Client: The target is the major cold shock protein: MANGTVKWFNATKGFGFITSEDGQDLFAHFSSIQSDGFKSLDEDQKVEFDVEVGQRGPQAVNIRKA

The starting binder is this minibinder: SAQEERDRRIIERLEEIMEEEVEEAKERLKKEASEEVLEELIDELIGLMGAYVYRATGGRISNAIIRAMNRLVDRHERILERIKAQ

Here is the predicted structure of the unmutated complex.
Amino acid sequence: MANGTVKWFNATKGFGFITSEDGQDLFAHFSSIQSDGFKSLDEDQKVEFDVEVGQRGPQAVNIRKA
Amino acid sequence: SAQEERDRRIIERLEEIMEEEVEEAKERLKKEASEEVLEELIDELIGLMGAYVYRATGGRISNAIIRAMNRLVDRHERILERIKAQ
């Protein structure tokens, strides 16, 4: 589990970037946000998330408002 | 500046990625011209661009790159809508 803030999010296209507390900007896709819990994210919104490392590198998943 | 030159090269690569994906998208949409396929193709581009920018920047992604990604995704959607309508 990690913490960070929303750097930028496009609700229409469902993607954005989260800056983690260690200063890394991580990609976030709408499919990684619980569809029944989050409709959108605002800039500077504090979030909790998990980091999943896949073939395309680390991404923020299981994103929720903190 | 060196950062501006790096961003420009990254944005040029993003444009190339989008152009390559248009060619694959044409074949997919000609076989099945549905909204679901269109959304899948847009999501695929977004994922590819996100992975590339993270790797190319070491996780420090400038606003210029973010704006370019957003513009290219919009352009890609418009291109795919025209293809789907044919």

Consultant: All structures and outcomes here are computed predictions, with no experimental measurement behind them.

Client: The first trial changes binder arginine 60 to valine, isoleucine 66 to serine and glutamate 77 to tyrosine. What happens?

Consultant: Arg60 grazes target Asp25, Ile66 rests against target Lys7, Trp8 and Phe17, and Glu77 forms a salt bridge with target Lys13. Predicted binding is much weaker, and the complex cannot be placed reliably. Losing Ile66's hydrophobic cover of the aromatic rings may matter, but the three substitutions cannot be separated. The starting design remains the reference, meaning the best so far.

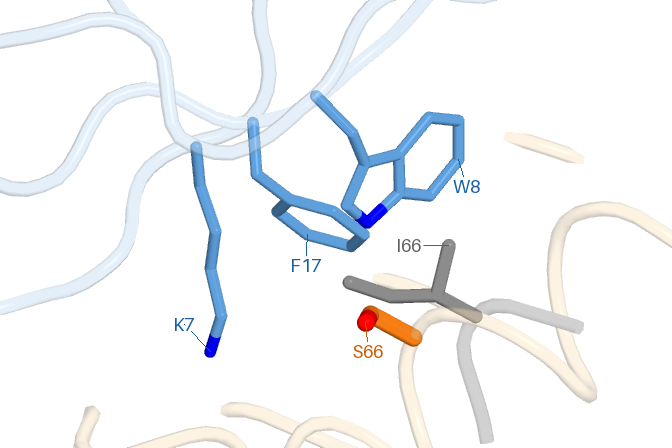
Isoleucine 66 to serine beside target Lys7, Trp8 and Phe17, with the old side chain gray, the new one orange and target residues blue. Throughout, dashed lines are the polar contacts of just the one model drawn; the discussion ignores those that don't recur across predictions.

Client: What about tyrosine 54 to lysine?

Consultant: Tyr54, in the binder's second helix, hydrogen bonds to target Gln24 and lies against target Pro58. The substitution is expected to reduce affinity sharply. No dependable binding arrangement emerges, so I can only infer that a flexible, positive side chain suits this site poorly.

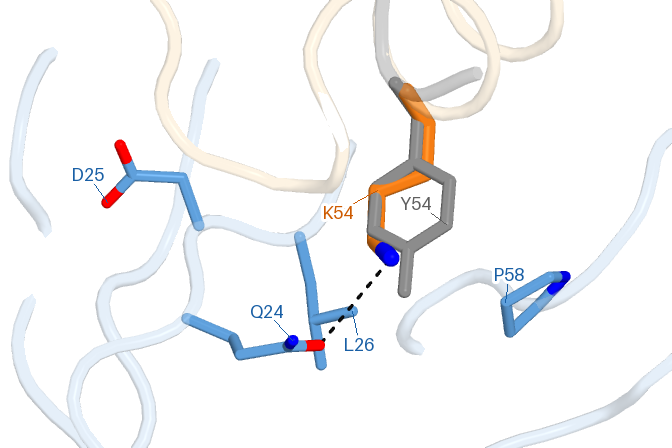
Tyrosine 54 to lysine near target Gln24, Asp25, Leu26 and Pro58.

Client: And tyrosine 54 to aspartate, with aspartate 74 to glutamate?

Consultant: Tyr54 meets target Gln24 and Pro58, while Asp74 pairs with target Lys13. Predicted binding is about the same, so the reference stays. Asp54 contacts target Leu26 and Phe27 and hydrogen bonds to the latter's backbone, while Glu74 has no lasting partner. The new contacts may offset the losses, so the ring at 54 seems replaceable.

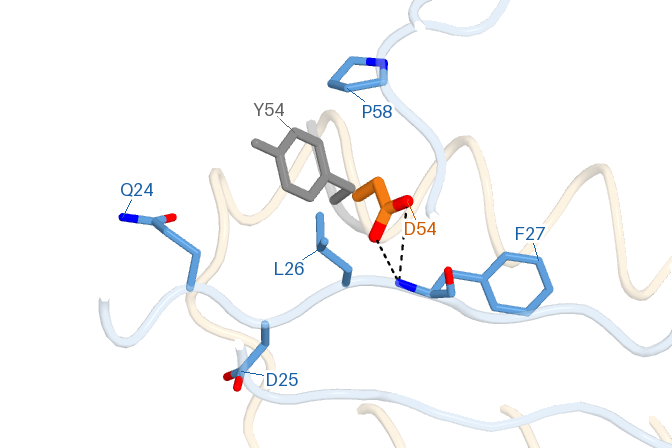
Tyrosine 54 to aspartate near target Gln24, Leu26, Phe27 and Pro58.

Client: How about lysine 31 to glutamate, valine 37 to threonine and asparagine 63 to arginine?

Consultant: The first two make no consistent target contact, and Asn63, in the third helix, only brushes target Lys7. This design is superior by the score and becomes the reference. Arg63 lies along Lys7, hydrogen bonds to its backbone and forms a salt bridge with target Glu43. Its reach and charge are the likeliest explanation, since Glu31 and Thr37 make no lasting contact, though it is not tested alone.

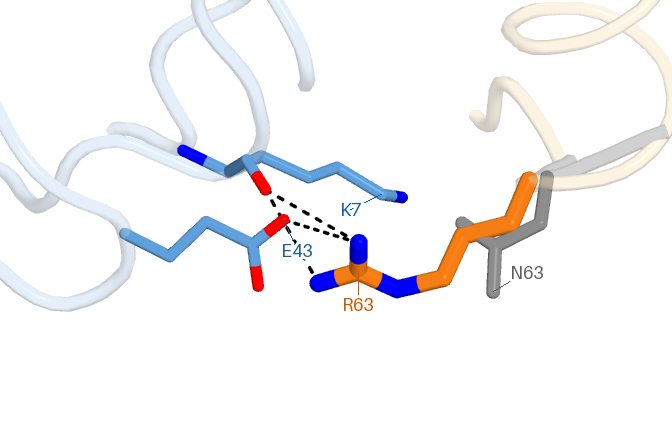
Asparagine 63 to arginine beside target Lys7 and Glu43.

Client: Next is tyrosine 54 to phenylalanine, isoleucine 61 to tyrosine and glutamate 77 to histidine.

Consultant: Tyr54 meets target Gln24 and Pro58, and Glu77 pairs with target Lys13. Ile61, in a loop, touches target Phe17 and Asp25, with backbone hydrogen bonds to target Lys7 and Asp25. The combination is far inferior by the score, with no trustworthy docking, and is dropped. Tyr61 could crowd the loop, but a hydroxyl and a negative charge disappear too.

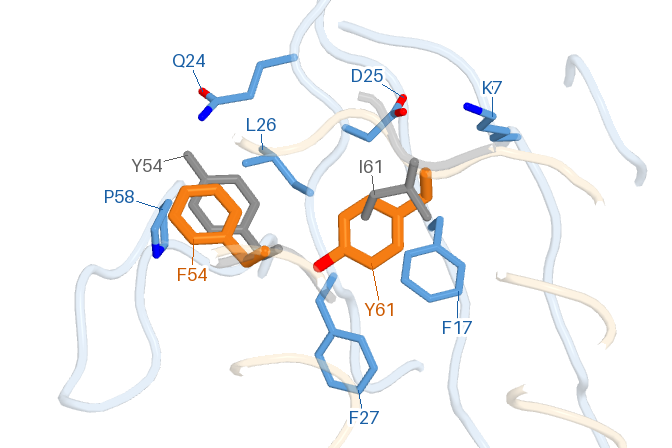
Isoleucine 61 to tyrosine and tyrosine 54 to phenylalanine near target Lys7, Phe17, Gln24, Asp25 and Pro58.

Client: What do glycine 50 to alanine and glutamate 81 to arginine do?

Consultant: Gly50, in the second helix, scarcely reaches target Phe27, and Glu81 has no regular target partner. Predicted binding is stronger, and both substitutions enter the reference. Ala50 sets a methyl group against Phe27, and binder Asp43 regains a hydrogen bond to target His29, though a couple of hydrophobic contacts lapse elsewhere. Alanine plausibly fills a gap and steadies the helix. Arg81 has no partner either, but cannot be ruled out as a contributor.

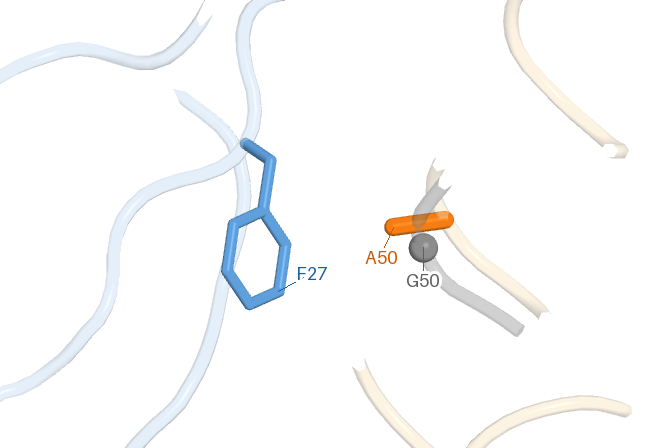
Glycine 50 to alanine beside target Phe27.

Client: And asparagine 70 to aspartate?

Consultant: Asn70, in the third helix, leans on target Trp8 and hydrogen bonds to target Asn10. Expected affinity is essentially unchanged, and the reference keeps asparagine. Aspartate preserves both contacts, probably because it has nearly the same shape and still accepts hydrogen bonds.

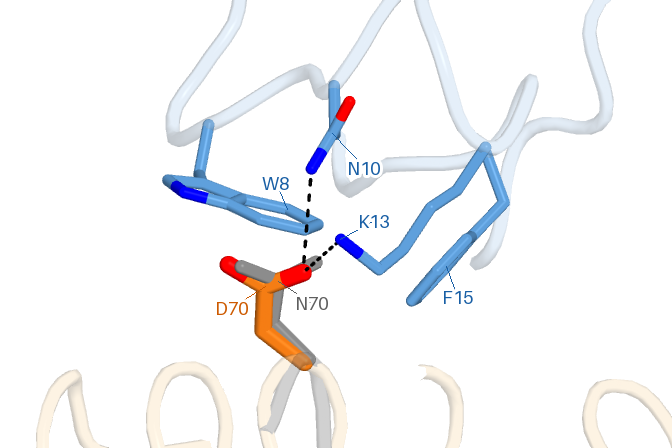
Asparagine 70 to aspartate near target Trp8, Asn10, Lys13 and Phe15.

Client: What about isoleucine 42 to leucine?

Consultant: Ile42 sits in the second helix without a persistent target contact. The variant is comparable by the score and is not kept. Leucine finds no partner either, so the interface probably sees little difference.

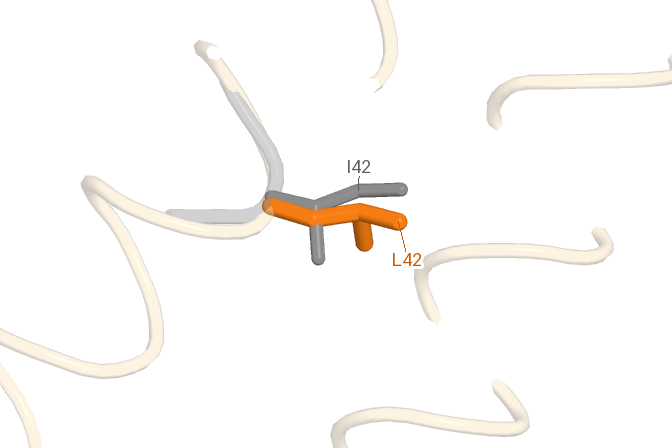
Isoleucine 42 to leucine, with no target residue near enough to draw.

Client: Now take leucine 48 to tryptophan, arginine 63 to methionine and methionine 69 to tryptophan.

Consultant: Leu48 touches target Arg56, Arg63 engages target Lys7 and Glu43, and Met69 covers target Phe17. Together the substitutions are expected to reduce affinity, so the reference holds. Trp48 loses Arg56, Met63 touches target Lys7 and Trp8 without polar bonds, and binder Tyr54 releases target Gln24. Trp69 reaches target Phe15 as well as Phe17, but the extra hydrophobic contact apparently cannot repay those losses.

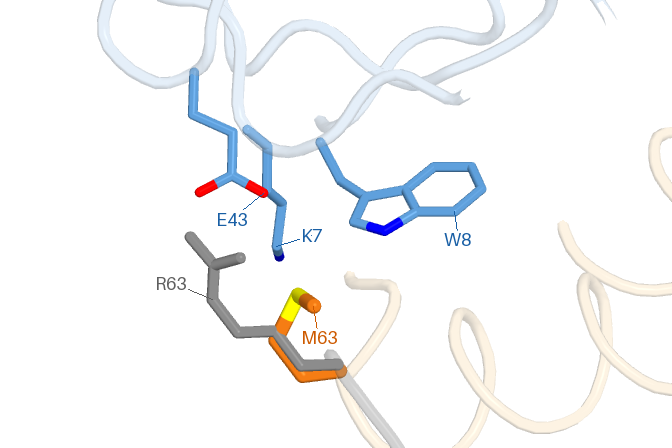
Arginine 63 to methionine near target Lys7, Trp8 and Glu43.

Client: How do glutamate 44 to threonine and alanine 51 to leucine fare?

Consultant: Both face target Arg56, which Glu44 skims and Ala51 rests against. Predicted binding is far weaker, and neither is kept. Thr44 loses touch, while Leu51 still meets Arg56. These modest contact changes do not explain the drop, though leucine's bulk or the loss of a negative charge near arginine might.

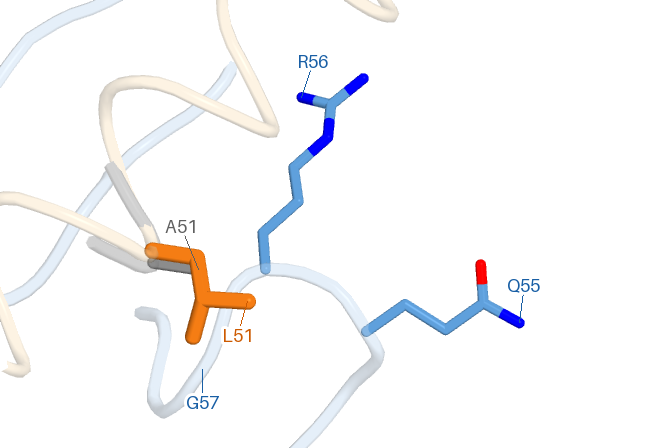
Alanine 51 to leucine near target Gln55, Arg56 and Gly57.

Client: What of leucine 48 to alanine, arginine 63 to asparagine and asparagine 70 to aspartate?

Consultant: Leu48 contacts target Arg56, Arg63 engages target Lys7 and Glu43, and Asn70 meets target Trp8 and Asn10. The result is inferior by the score and is set aside. Asp70 keeps its contacts, but Ala48 falls short of Arg56, and Asn63 merely grazes Lys7. Since Asp70 alone is neutral, the cost probably lies at 48, 63 or both.

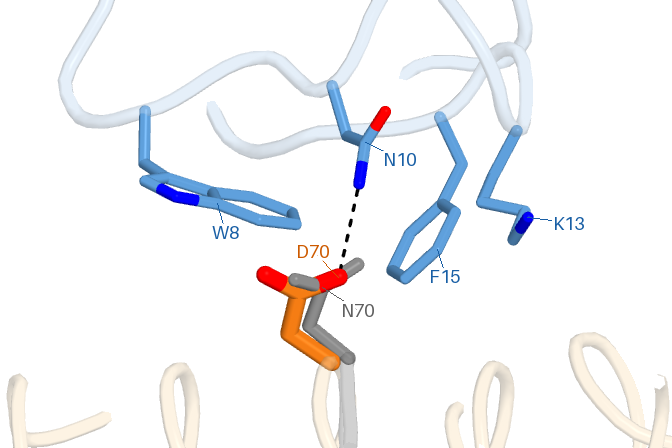
Asparagine 70 to aspartate beside target Trp8, Asn10, Lys13 and Phe15.

Client: And alanine 51 to aspartate, isoleucine 61 to threonine and isoleucine 66 to phenylalanine?

Consultant: On the target, Ala51 touches Arg56, Ile61 meets Lys7, Phe17 and Asp25, and Ile66 covers Lys7, Trp8 and Phe17. Predicted binding holds level, leaving the reference in place. Asp51 still touches Arg56, and Thr61 keeps the loop's contacts while adding a hydrogen bond to Asp25. Phe66 spreads over target Trp8, Phe9, Asn10, Phe15 and Phe17, but binder Arg63 loses its hold on Lys7. Gains and losses may cancel.

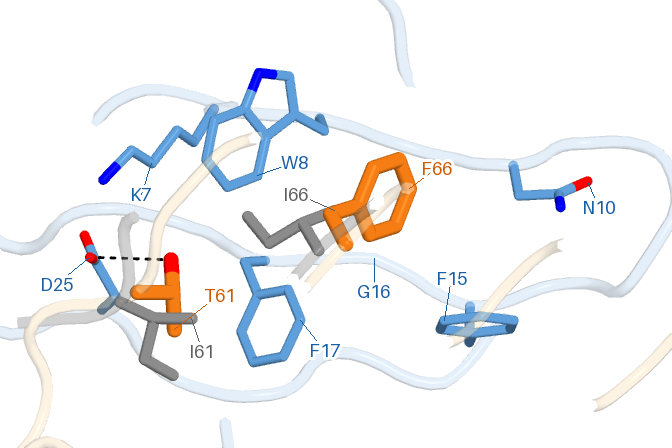
Isoleucine 66 to phenylalanine and isoleucine 61 to threonine near target Lys7, Trp8, Phe15, Phe17 and Asp25.

Client: What happens with aspartate 43 to glutamine and asparagine 70 to glutamine?

Consultant: Binder Asp43 hydrogen bonds to target His29, and Asn70 meets target Trp8 and Asn10. The pair is expected to reduce affinity greatly and is discarded. Gln43 hardly reaches His29, Gln70 shifts its hydrogen bond from Asn10 to Trp8, and binder Val73 loses target Phe15. I suspect the lost histidine bond, though either substitution could be responsible.

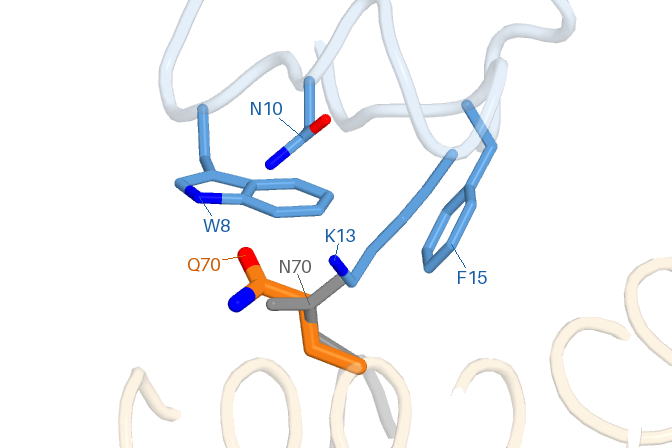
Asparagine 70 to glutamine near target Trp8, Asn10, Lys13 and Phe15.

Client: And asparagine 70 to phenylalanine by itself?

Consultant: Asn70 again starts against target Trp8, hydrogen bonded to target Asn10. The two designs are roughly equal by the score, so asparagine stays. The ring touches target Trp8, Asn10, Lys13 and Phe15, and this broader contact may compensate for the missing hydrogen bond.

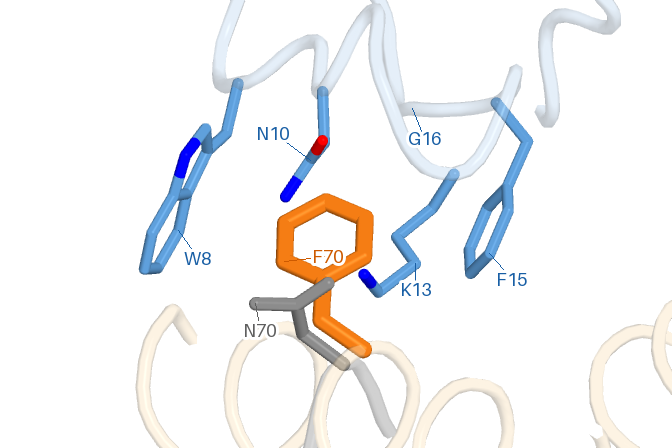
Asparagine 70 to phenylalanine near target Trp8, Asn10, Lys13 and Phe15.

Client: What about valine 53 to alanine?

Consultant: Val53, in the second helix, touches target Phe17 in the starting design but has no stable contact in the reference. The substitution is expected to enhance affinity and is carried forward. Ala53 has no partner either, yet binder Ala50 now reaches Phe17, while Tyr54 loses some contact with target Gln24. The smaller, helix-favoring residue may let the helix settle closer to Phe17.

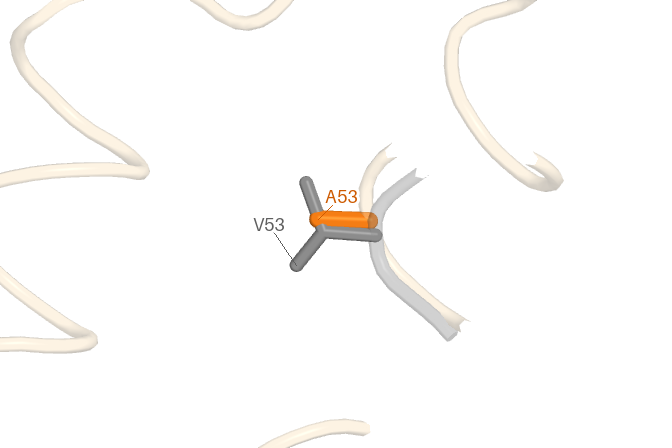
Valine 53 to alanine, with no target residue near enough to draw.

Client: And glutamate 77 to serine?

Consultant: Glu77, in the third helix, forms a salt bridge with target Lys13. Predicted binding hardly moves, and the reference stands. Serine only brushes the lysine, so this bridge seems dispensable, perhaps because binder Asp74 also pairs with Lys13.

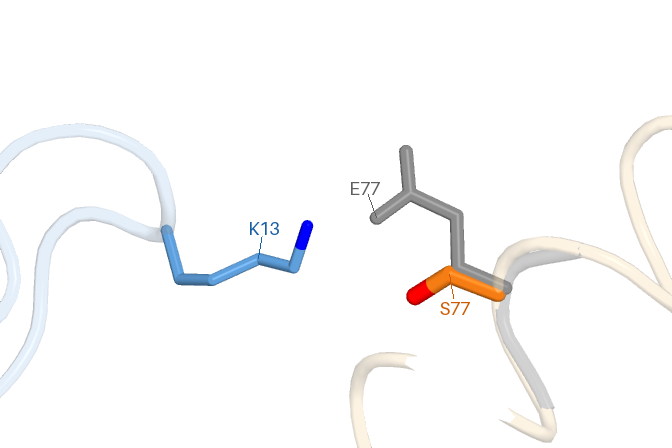
Glutamate 77 to serine beside target Lys13.

Client: How about arginine 60 to glutamate with methionine 69 to serine?

Consultant: Arg60 lightly touches target Asp22, Gly23 and Asp25, and Met69 covers target Phe17. Predicted binding is much weaker, the complex's geometry becomes uncertain, and both are dropped. Glutamate could repel the two aspartates, and serine could leave the ring uncovered. Either or both may be responsible.

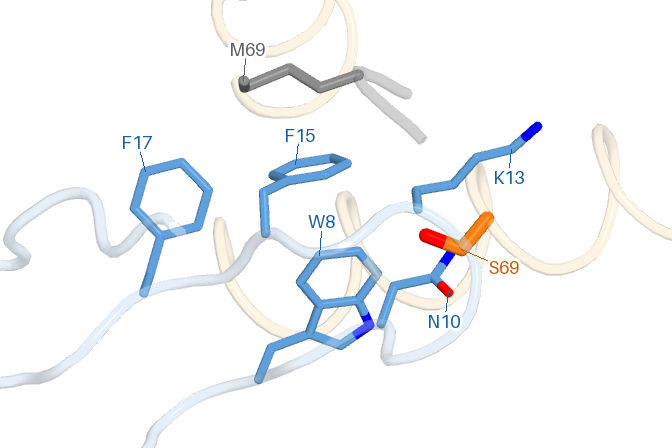
Methionine 69 to serine, laid onto the earlier design's pose, near target Trp8, Phe15 and Phe17.

Client: What does alanine 50 to serine do?

Consultant: Ala50 nestles against target Phe17 and Phe27. Expected affinity is similar, and alanine is retained. Serine keeps both contacts, presumably because it is almost as small.

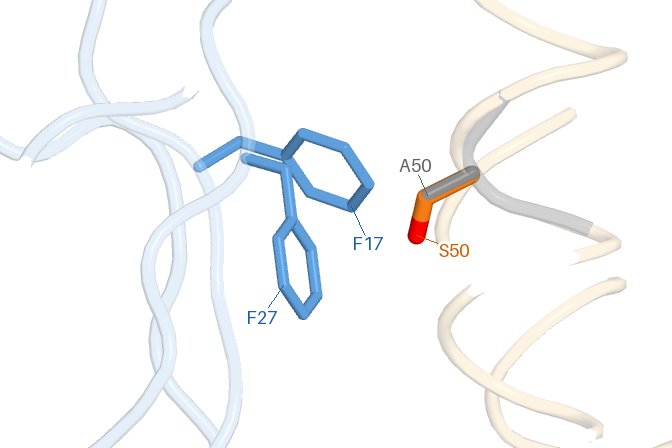
Alanine 50 to serine beside target Phe17 and Phe27.

Client: And alanine 50 to methionine?

Consultant: Ala50's partners are again target Phe17 and Phe27. This variant is far inferior by the score and is not kept. Methionine touches both rings, but in the binder's loop Gly58 loses its backbone hydrogen bond to target Gln24, and Ile61's side chain leaves target Asp25. The long side chain probably wedges the surfaces apart.

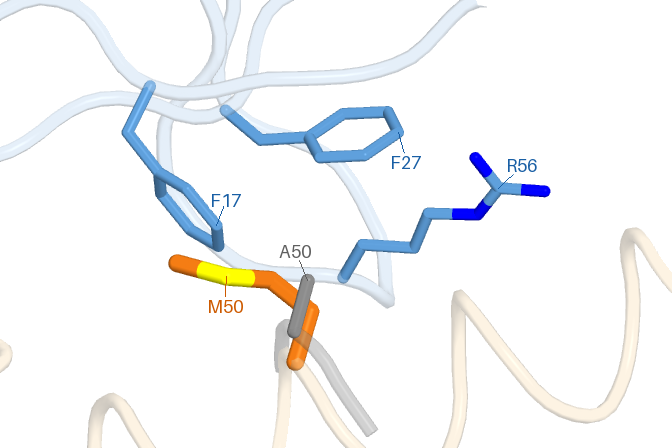
Alanine 50 to methionine near target Phe17, Phe27 and Arg56.

Client: Which design is best overall?

Consultant: It is the one carrying Glu31, Thr37, Ala50, Ala53, Arg63 and Arg81. Its predicted binding is much stronger than the starting design's, and its interface is modelled with confidence: SAQEERDRRIIERLEEIMEEEVEEAKERLKEEASEETLEELIDELIGLMAAYAYRATGGRISRAIIRAMNRLVDRHERILRRIKAQ

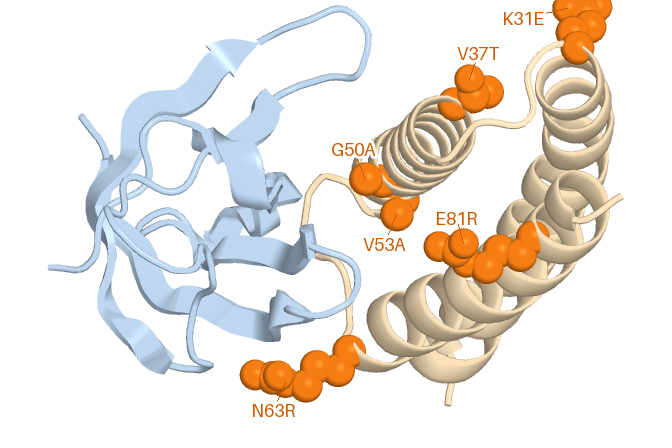
The final complex, with the target pale blue, the binder pale orange and side chains that differ from the start as orange spheres.

Client: So what does this target want from a binder?

Consultant: The predictions favor hydrophobic cover for target Trp8, Phe15, Phe17 and Phe27, supplied by binder Ile46, Ala50, Ile61, Ile66, Met69 and Val73. They favor alanine or serine at binder position 50, and alanine over valine at 53.

Around that patch, the best predicted design pairs binder Arg63 with target Lys7 and Glu43, binder Asp43 with target His29, and binder Tyr54 with target Gln24 and Pro58. Binder Leu48 and Ala51 meet target Arg56, and the backbone of binder residues 58, 59 and 61 bonds to target Gln24, Asp25 and Lys7. Binder position 70 accepts asparagine, aspartate or phenylalanine, and either salt bridge to target Lys13 appears expendable while the other acidic residue remains.

The clearest things to avoid in the binder are methionine at 50 and lysine at 54. With less certainty, since these come only in combinations, the predictions also argue against serine at 66 or 69, bulkier residues at 51 or 61, and replacing Asp43, Leu48, Arg60 or Arg63.